The surface covered by this nanobody (VHH) was a patch of helices and loops on an archaeal aminoglycoside phosphotransferase domain-containing protein, mixing aromatic, aliphatic and charged side chains.

Target sequence: MSLFGLGSVHFSISGKRRMEAEYAFNDLLSRRGIPVPSILGADQKSRTILFSYVSGDQLSNLLPRMAGGTQIGQREREAAYQAGKLMAGAHQLEAALGDTKPENFLVEKKGDVTLVDLEQARYRGDYSWDLAEFLFYSGHYWLSFNKTLAGYVDAFIKGYREQGSATTIRAAASPRYVRVFSVWTPPNILHHVRKKLTEV

Starting nanobody: EVQLVESGGGLVQAGGSLRLSCAASGSISNSDIMRWYRQAPGKQRELVASIDKDGIAQYVDSVKGRFTISRDNAENTLYLQMNSLKPEDTAVYYCWDAPEGDFDPVYWGQGTQVTVSS

Modelled complex:
Amino acid sequence: MSLFGLGSVHFSISGKRRMEAEYAFNDLLSRRGIPVPSILGADQKSRTILFSYVSGDQLSNLLPRMAGGTQIGQREREAAYQAGKLMAGAHQLEAALGDTKPENFLVEKKGDVTLVDLEQARYRGDYSWDLAEFLFYSGHYWLSFNKTLAGYVDAFIKGYREQGSATTIRAAASPRYVRVFSVWTPPNILHHVRKKLTEV
Amino acid sequence: EVQLVESGGGLVQAGGSLRLSCAASGSISNSDIMRWYRQAPGKQRELVASIDKDGIAQYVDSVKGRFTISRDNAENTLYLQMNSLKPEDTAVYYCWDAPEGDFDPVYWGQGTQVTVSS
Repeated sequence: MSLFGLGSVHFSISGKRRMEAEYAFNDLLSRRGIPVPSILGADQKSRTILFSYVSGDQLSNLLPRMAGGTQIGQREREAAYQAGKLMAGAHQLEAALGDTKPENFLVEKKGDVTLVDLEQARYRGDYSWDLAEFLFYSGHYWLSFNKTLAGYVDAFIKGYREQGSATTIRAAASPRYVRVFSVWTPPNILHHVRKKLTEV
Repeated sequence: EVQLVESGGGLVQAGGSLRLSCAASGSISNSDIMRWYRQAPGKQRELVASIDKDGIAQYVDSVKGRFTISRDNAENTLYLQMNSLKPEDTAVYYCWDAPEGDFDPVYWGQGTQVTVSS
């Protein structure tokens, strides 16, 4: 599942358990209207799943342009909002995504988002980790907490709060999550993103 | 594993220029973010500049307009052009590399000394 964000149909699963998670959670989320690629076929012997083509840019490819600019664009604001919304939708279905790096969110022209790479998903897993990974890891594209990063975080929180718990948002600020990202994300950014999460 | 080796440091008069290089032992084409840090004597290591895989650069305020970060993926080298140097820029300068991937390790160079005399 490593090349999905390039707009190509690819299939590769590293293990049986991960393939089973990918299939089951894709099916669950799809049936509940959360945007994920369609499964076209699966072969357990070769540990492969064939997915429909999903057009769009990886969110990870949009973040550097956002960080280098002076204001968040409408497409990027919408993408952050939609990422929050679909993440909350998954959590309402008791699905923790497990790997919410920005590269797993495919962004179409108007900011609509398709979620990819569900092999780390778990029933009743750590919902707050999903938020922490998405926000704190995204922060490593910035050198400092500025208006564009603030807008990105605010849009995500707004989307998540449509269905998601403020308690889950506040818990994502826990030092146990924040310290994981100190390797990549500047301390000033960790501080300010954490502060926004605790103030929800 | 990637090894990073900085070079180009030295002694320079205030107002002068230096160009730092960071040679990587492996390909940097899959490096998501590369950065320069610096550490002045008795101070904590601080960010200076970063550049992504598409060449989008960012700078801390104290060096904006004077320093330019660039990367050459074909030569596996990161650069820092430092102009209008000030005594406050005196520090050991470190190269930093974050590969794209599932929490892959980050890599540090061993540093190159820059000394700016007044």

All structures and effects on binding described here were computed, not measured. Residues are numbered sequentially along each chain, without an antibody numbering scheme.

In the starting model, CDR1 lay against target H140 and Y141, while CDR2 covered target P64, R65 and L143. CDR3 reached target K101, V183 and W184. Each round mutated the working design, meaning the best one found up to that point.

Round 1 tested Q58N. Carrying it, the binder was predicted to bind far worse than the starting design. In CDR2, Q58 had rested against target A67, W142 and L143 and hydrogen-bonded to the backbone of Y141 and L143. Asparagine keeps the amide but is a methylene shorter, so in this sequence it may have fallen short of those partners. The variant could not be placed reliably and was dropped.

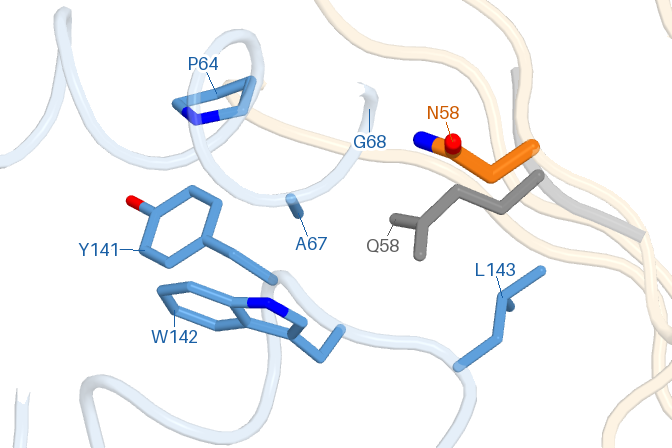
Q58N beside target A67, Y141, W142 and L143, with the old side chain gray, the new one orange and target residues blue. Each close-up shows one of several predicted models, with close polar atoms joined by dashes; the text counts only contacts that most of the models share.

In round 2, the D32E+D54N+I56V variant engaged the modelled target far less strongly than the working design did. D32 in CDR1 had packed against and hydrogen-bonded to target Y141. In CDR2, I56 had covered target P64 and R65, while D54 had no consistent partner. All three mutations were conservative, and with no dependable structure the loss could not be traced to any one of them. The starting design stayed.

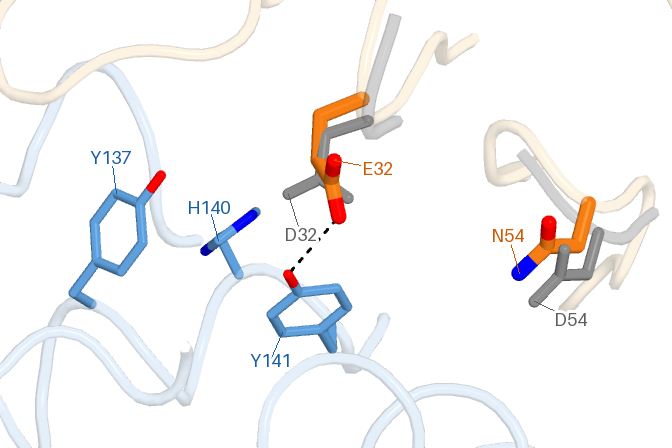
D32E and D54N, shown with target Y137, H140 and Y141.

Round 3 tried K53R+F103P. According to the prediction, this variant bound worse than the working design. K53 in CDR2 had only grazed target N61, whereas F103 in CDR3 had nestled among target W129, E133, F181 and W184. Losing that aromatic packing may have mattered in this background, but the new binding mode was uncertain and the mutations were not separated. Neither was kept.

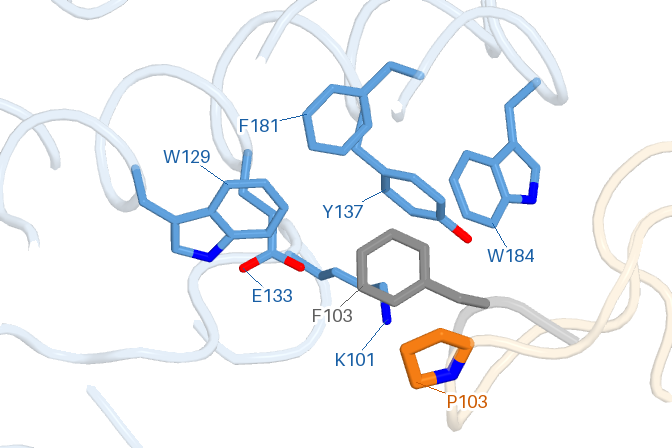
F103P, shown with target W129, E133, F181 and W184.

Round 4 gave the I33L+Q58N variant, which was expected to bind far more tightly than the working design. In CDR1, I33 had touched target H140 and Y141, while L33 touched only H140. Binder N58 still lay against target A67 and L143, but its hydrogen bonds went to the backbone of P64 and G68 instead of Y141 and L143. Framework V60 also met target L143, and binder D102 no longer sat near the like-charged target E103. Since Q58N alone had been harmful, L33 perhaps allowed a fit in which the shorter amide found new partners, although I33L was never tested alone. Both mutations were carried forward.

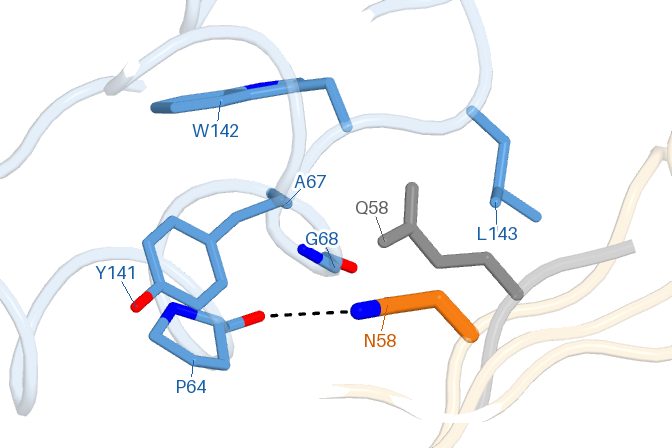
Q58N, shown with target P64, A67, G68, Y141 and L143.

In round 5, owing to L33F+V106Y, the modelled complex weakened sharply. Binder L33 had leaned on target H140, and V106 in CDR3 on target V183 and W184. Aromatic rings may have been too bulky for sites holding smaller aliphatic groups, though no trustworthy pose emerged to show a clash at either. The pair was discarded.

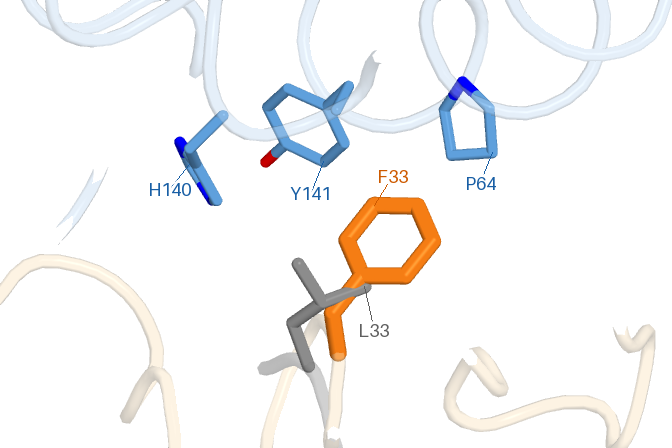
L33F, shown with target P64, H140 and Y141.

When D54E+N58D was applied in round 6, contact with the target was predicted to weaken greatly. Binder D54 had merely brushed target N61, but N58 had hydrogen-bonded to the backbone of target P64 and G68. Aspartate has nearly the shape of asparagine, yet it is charged and cannot donate a hydrogen bond to a backbone carbonyl. That was a plausible cause, although the variant had no reliable structure and D54E may have contributed. The working design was unchanged.

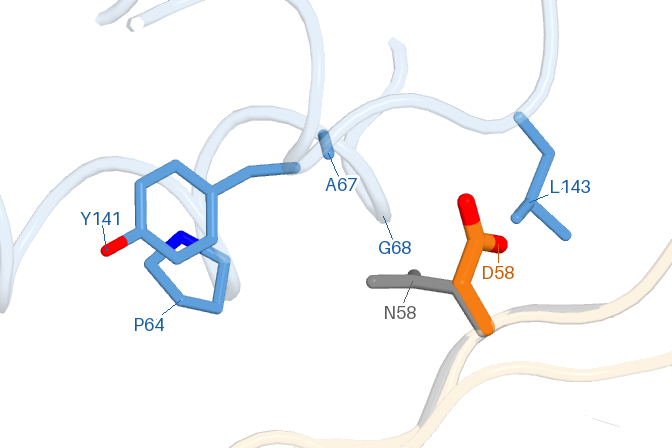
N58D laid onto the earlier design's pose, with target P64, A67, G68 and L143.

Round 7 tested I56V+A98K. Carrying this pair, the binder was predicted to bind better than the working design. The smaller V56 preserved the packing on target P64 and R65. In CDR3, A98 had scarcely reached target W184, whereas K98 lay along target Y137, H140 and W184 and hydrogen-bonded to Y137. Lysine suits such a site because its methylenes can cover aromatic rings while its amine meets a hydroxyl. Meanwhile, binder F103 and V106 lost contact with target W184, and binder D102 again approached target E103. The new contacts suggested a role for K98 without isolating it, and both mutations were adopted.

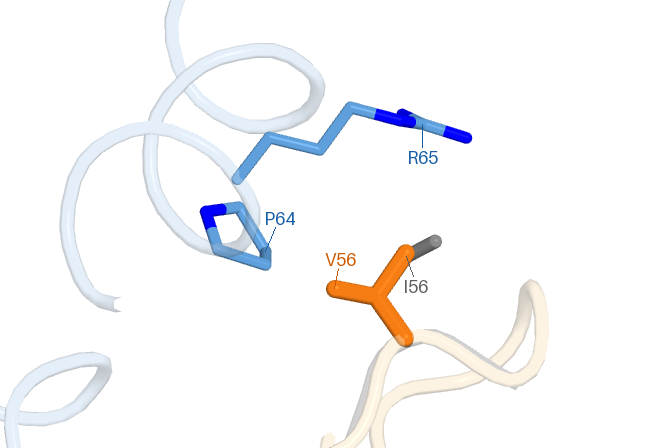
I56V, shown with target P64 and R65.

In round 8, the V56Q variant was computed to engage the target far less strongly than the working design did. Valine, like isoleucine before it, had offered a branched, nonpolar surface to target P64 and R65. A flexible, polar glutamine was probably a poor match for the proline ring and the arginine's aliphatic stem, though its position could not be established. V56 was retained.

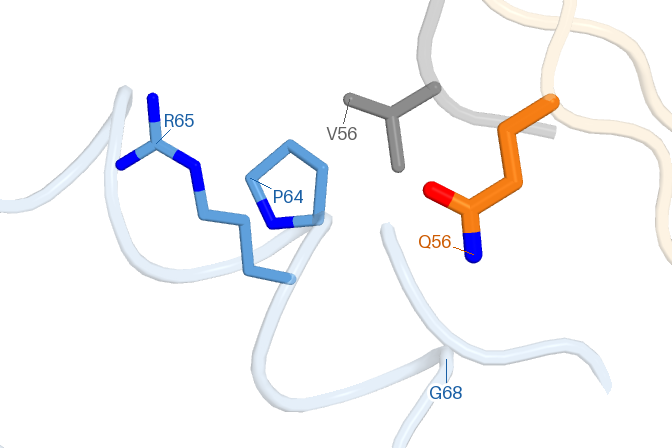
V56Q, shown with target P64, R65 and G68.

Round 9 tried N58Y+F103S. By the prediction, this variant bound far worse than the working design. Binder F103 had no stable target contact by this stage, so suspicion fell mainly on position 58. There, a large ring replaced the small amide that had bonded to the backbone of target P64 and G68. No convincing pose was available to check this inference, and the pair was dropped.

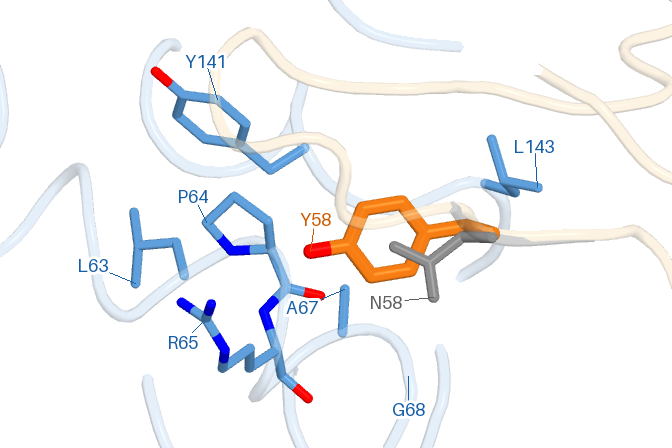
N58Y laid onto the earlier design's pose, with target P64, A67, G68 and L143.

Round 10 gave the D54N variant, which was expected to bind more tightly than the working design. Binder D54 had lacked a steady partner, and N54 only skimmed target N61. The mutation removed a negative charge from CDR2 and supplied a hydrogen-bond donor, but so faint a contact did not fully explain the gain. N54 joined the working design.

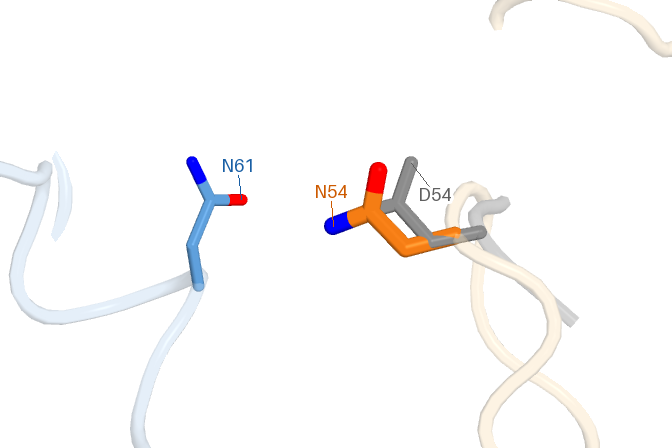
D54N, shown with target N61.

In round 11, with L33D+V56F, the computed complex became much weaker. Aspartate put a charge where binder L33 had offered a nonpolar surface to target H140, and phenylalanine added bulk where V56 had fitted against target P64 and R65. Either could have disrupted the packing, and the variant's placement was too uncertain to tell which. Both were rejected.

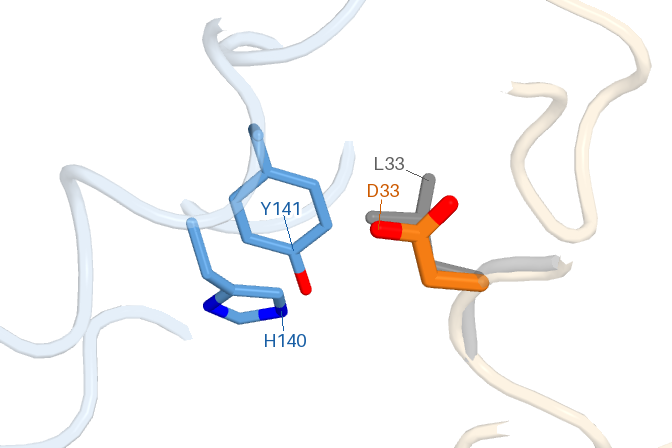
L33D laid onto the earlier design's pose, with target H140 and Y141.

When D32E+P99R+F103P was applied in round 12, contact with the target was predicted to strengthen. Binder E32 kept the aspartate's hydrogen bonds to target H140 and Y141 and its packing on Y141. Position 99 in CDR3 had no lasting contact before or after, while P103 gained packing on target W184. Nearby, binder D104 formed a salt bridge with target K101 and a hydrogen bond to target Y137. Against that, binder K98 stopped packing on Y137, and binder E100 came near the like-charged target E103.

Removing one proline and adding another may have reshaped CDR3 to present D104, but no single mutation could be credited. All three were carried forward, including D32E and F103P, which had earlier appeared in losing combinations.

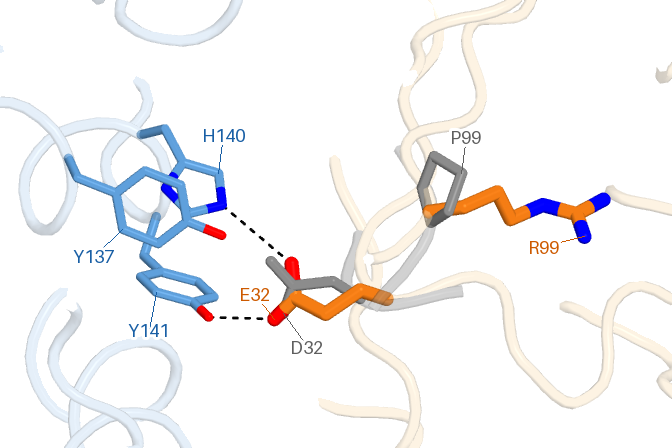
D32E and P99R, shown with target Y137, H140 and Y141.

Round 13 tested V56I+D104N. Carrying these, the binder was predicted to bind worse than the working design. I56 covered target P64 and R65 as valine had. Binder N104 kept its packing and backbone hydrogen bond with target W184, but the salt bridge to target K101 became an ordinary hydrogen bond and its contacts with Y137 vanished. Among other shifts, binder P103 left W184, and binder E32 lost its bond to target H140. The missing charge at 104 seemed the likelier cause, though it was not isolated. Neither mutation was kept.

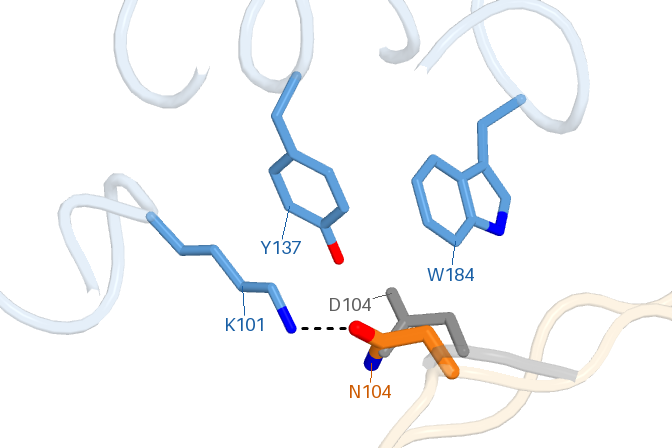
D104N, shown with target K101, Y137 and W184.

In round 14, the R35H variant engaged the modelled target less strongly than the working design did. From CDR1, R35 had hydrogen-bonded to the backbone of target H140 and W184. Histidine hardly reached H140, presumably being too short to bridge these sites. Binder E32 also lost its bond to H140, and a new salt bridge between binder D102 and target R18 apparently did not compensate. R35 stayed.

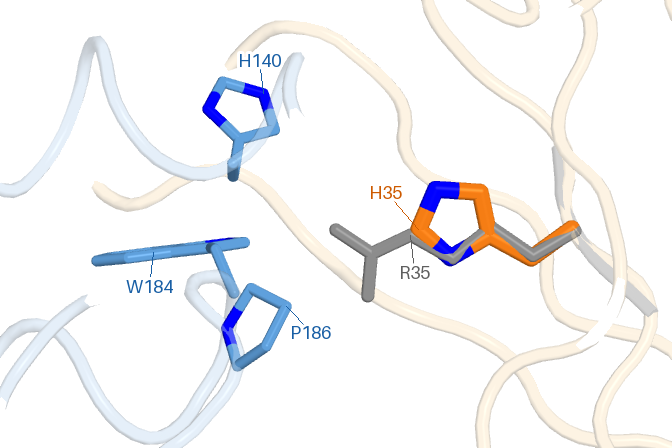
R35H, shown with target H140, W184 and P186.

Round 15 tried S50N. According to the prediction, this variant bound about as well as the working design. S50 in CDR2 had lightly touched target L143, whereas N50 packed against it and hydrogen-bonded to the backbone of target Y141. Binder L33 gained contact with Y141, while binder E32 lost its bond to target H140. These changes may have offset one another, and the mutation was not adopted.

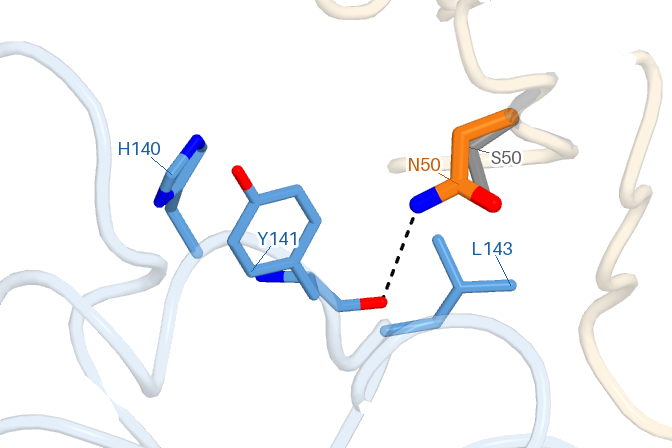
S50N, shown with target H140, Y141 and L143.

The best design overall came from round 12 and carried D32E+I33L+D54N+I56V+Q58N+A98K+P99R+F103P. Its interface was modelled with confidence, and it was predicted to bind far better than the starting nanobody.

Final sequence: EVQLVESGGGLVQAGGSLRLSCAASGSISNSELMRWYRQAPGKQRELVASIDKNGVANYVDSVKGRFTISRDNAENTLYLQMNSLKPEDTAVYYCWDKREGDPDPVYWGQGTQVTVSS

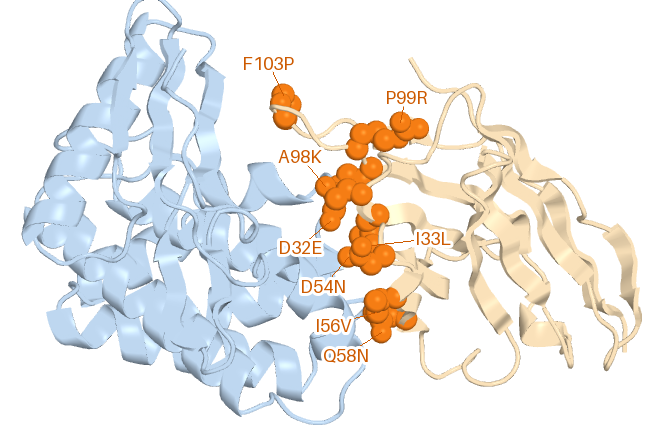
The whole final complex, with the target pale blue, the binder pale orange and side chains that differ from the start as orange spheres.

Around target Y137, H140, Y141 and W184, the predictions favored a binder that combined packing with polar groups of the right reach. Arginine at 35 bridged the target backbone, and aspartate at 104 paired with target K101. They were accompanied by an acid at 32, leucine at 33, lysine at 98, proline at 103 and valine at 106, although these were only ever varied in combinations.

Along target N61 to G68, the predictions favored a small, branched hydrophobic residue at binder position 56 and neutral amides at 54 and 58. N54 hydrogen-bonded to target N61 in the final model, and N58 was favored only alongside L33. Framework L47 and V60 covered target L143.

The predictions argued against glutamine at binder position 56 and histidine at 35. Less directly, from combined mutations, they also argued against aromatic bulk at 33, 56, 58 or 106, a negative charge at 33 or 58, and loss of the charge at 104.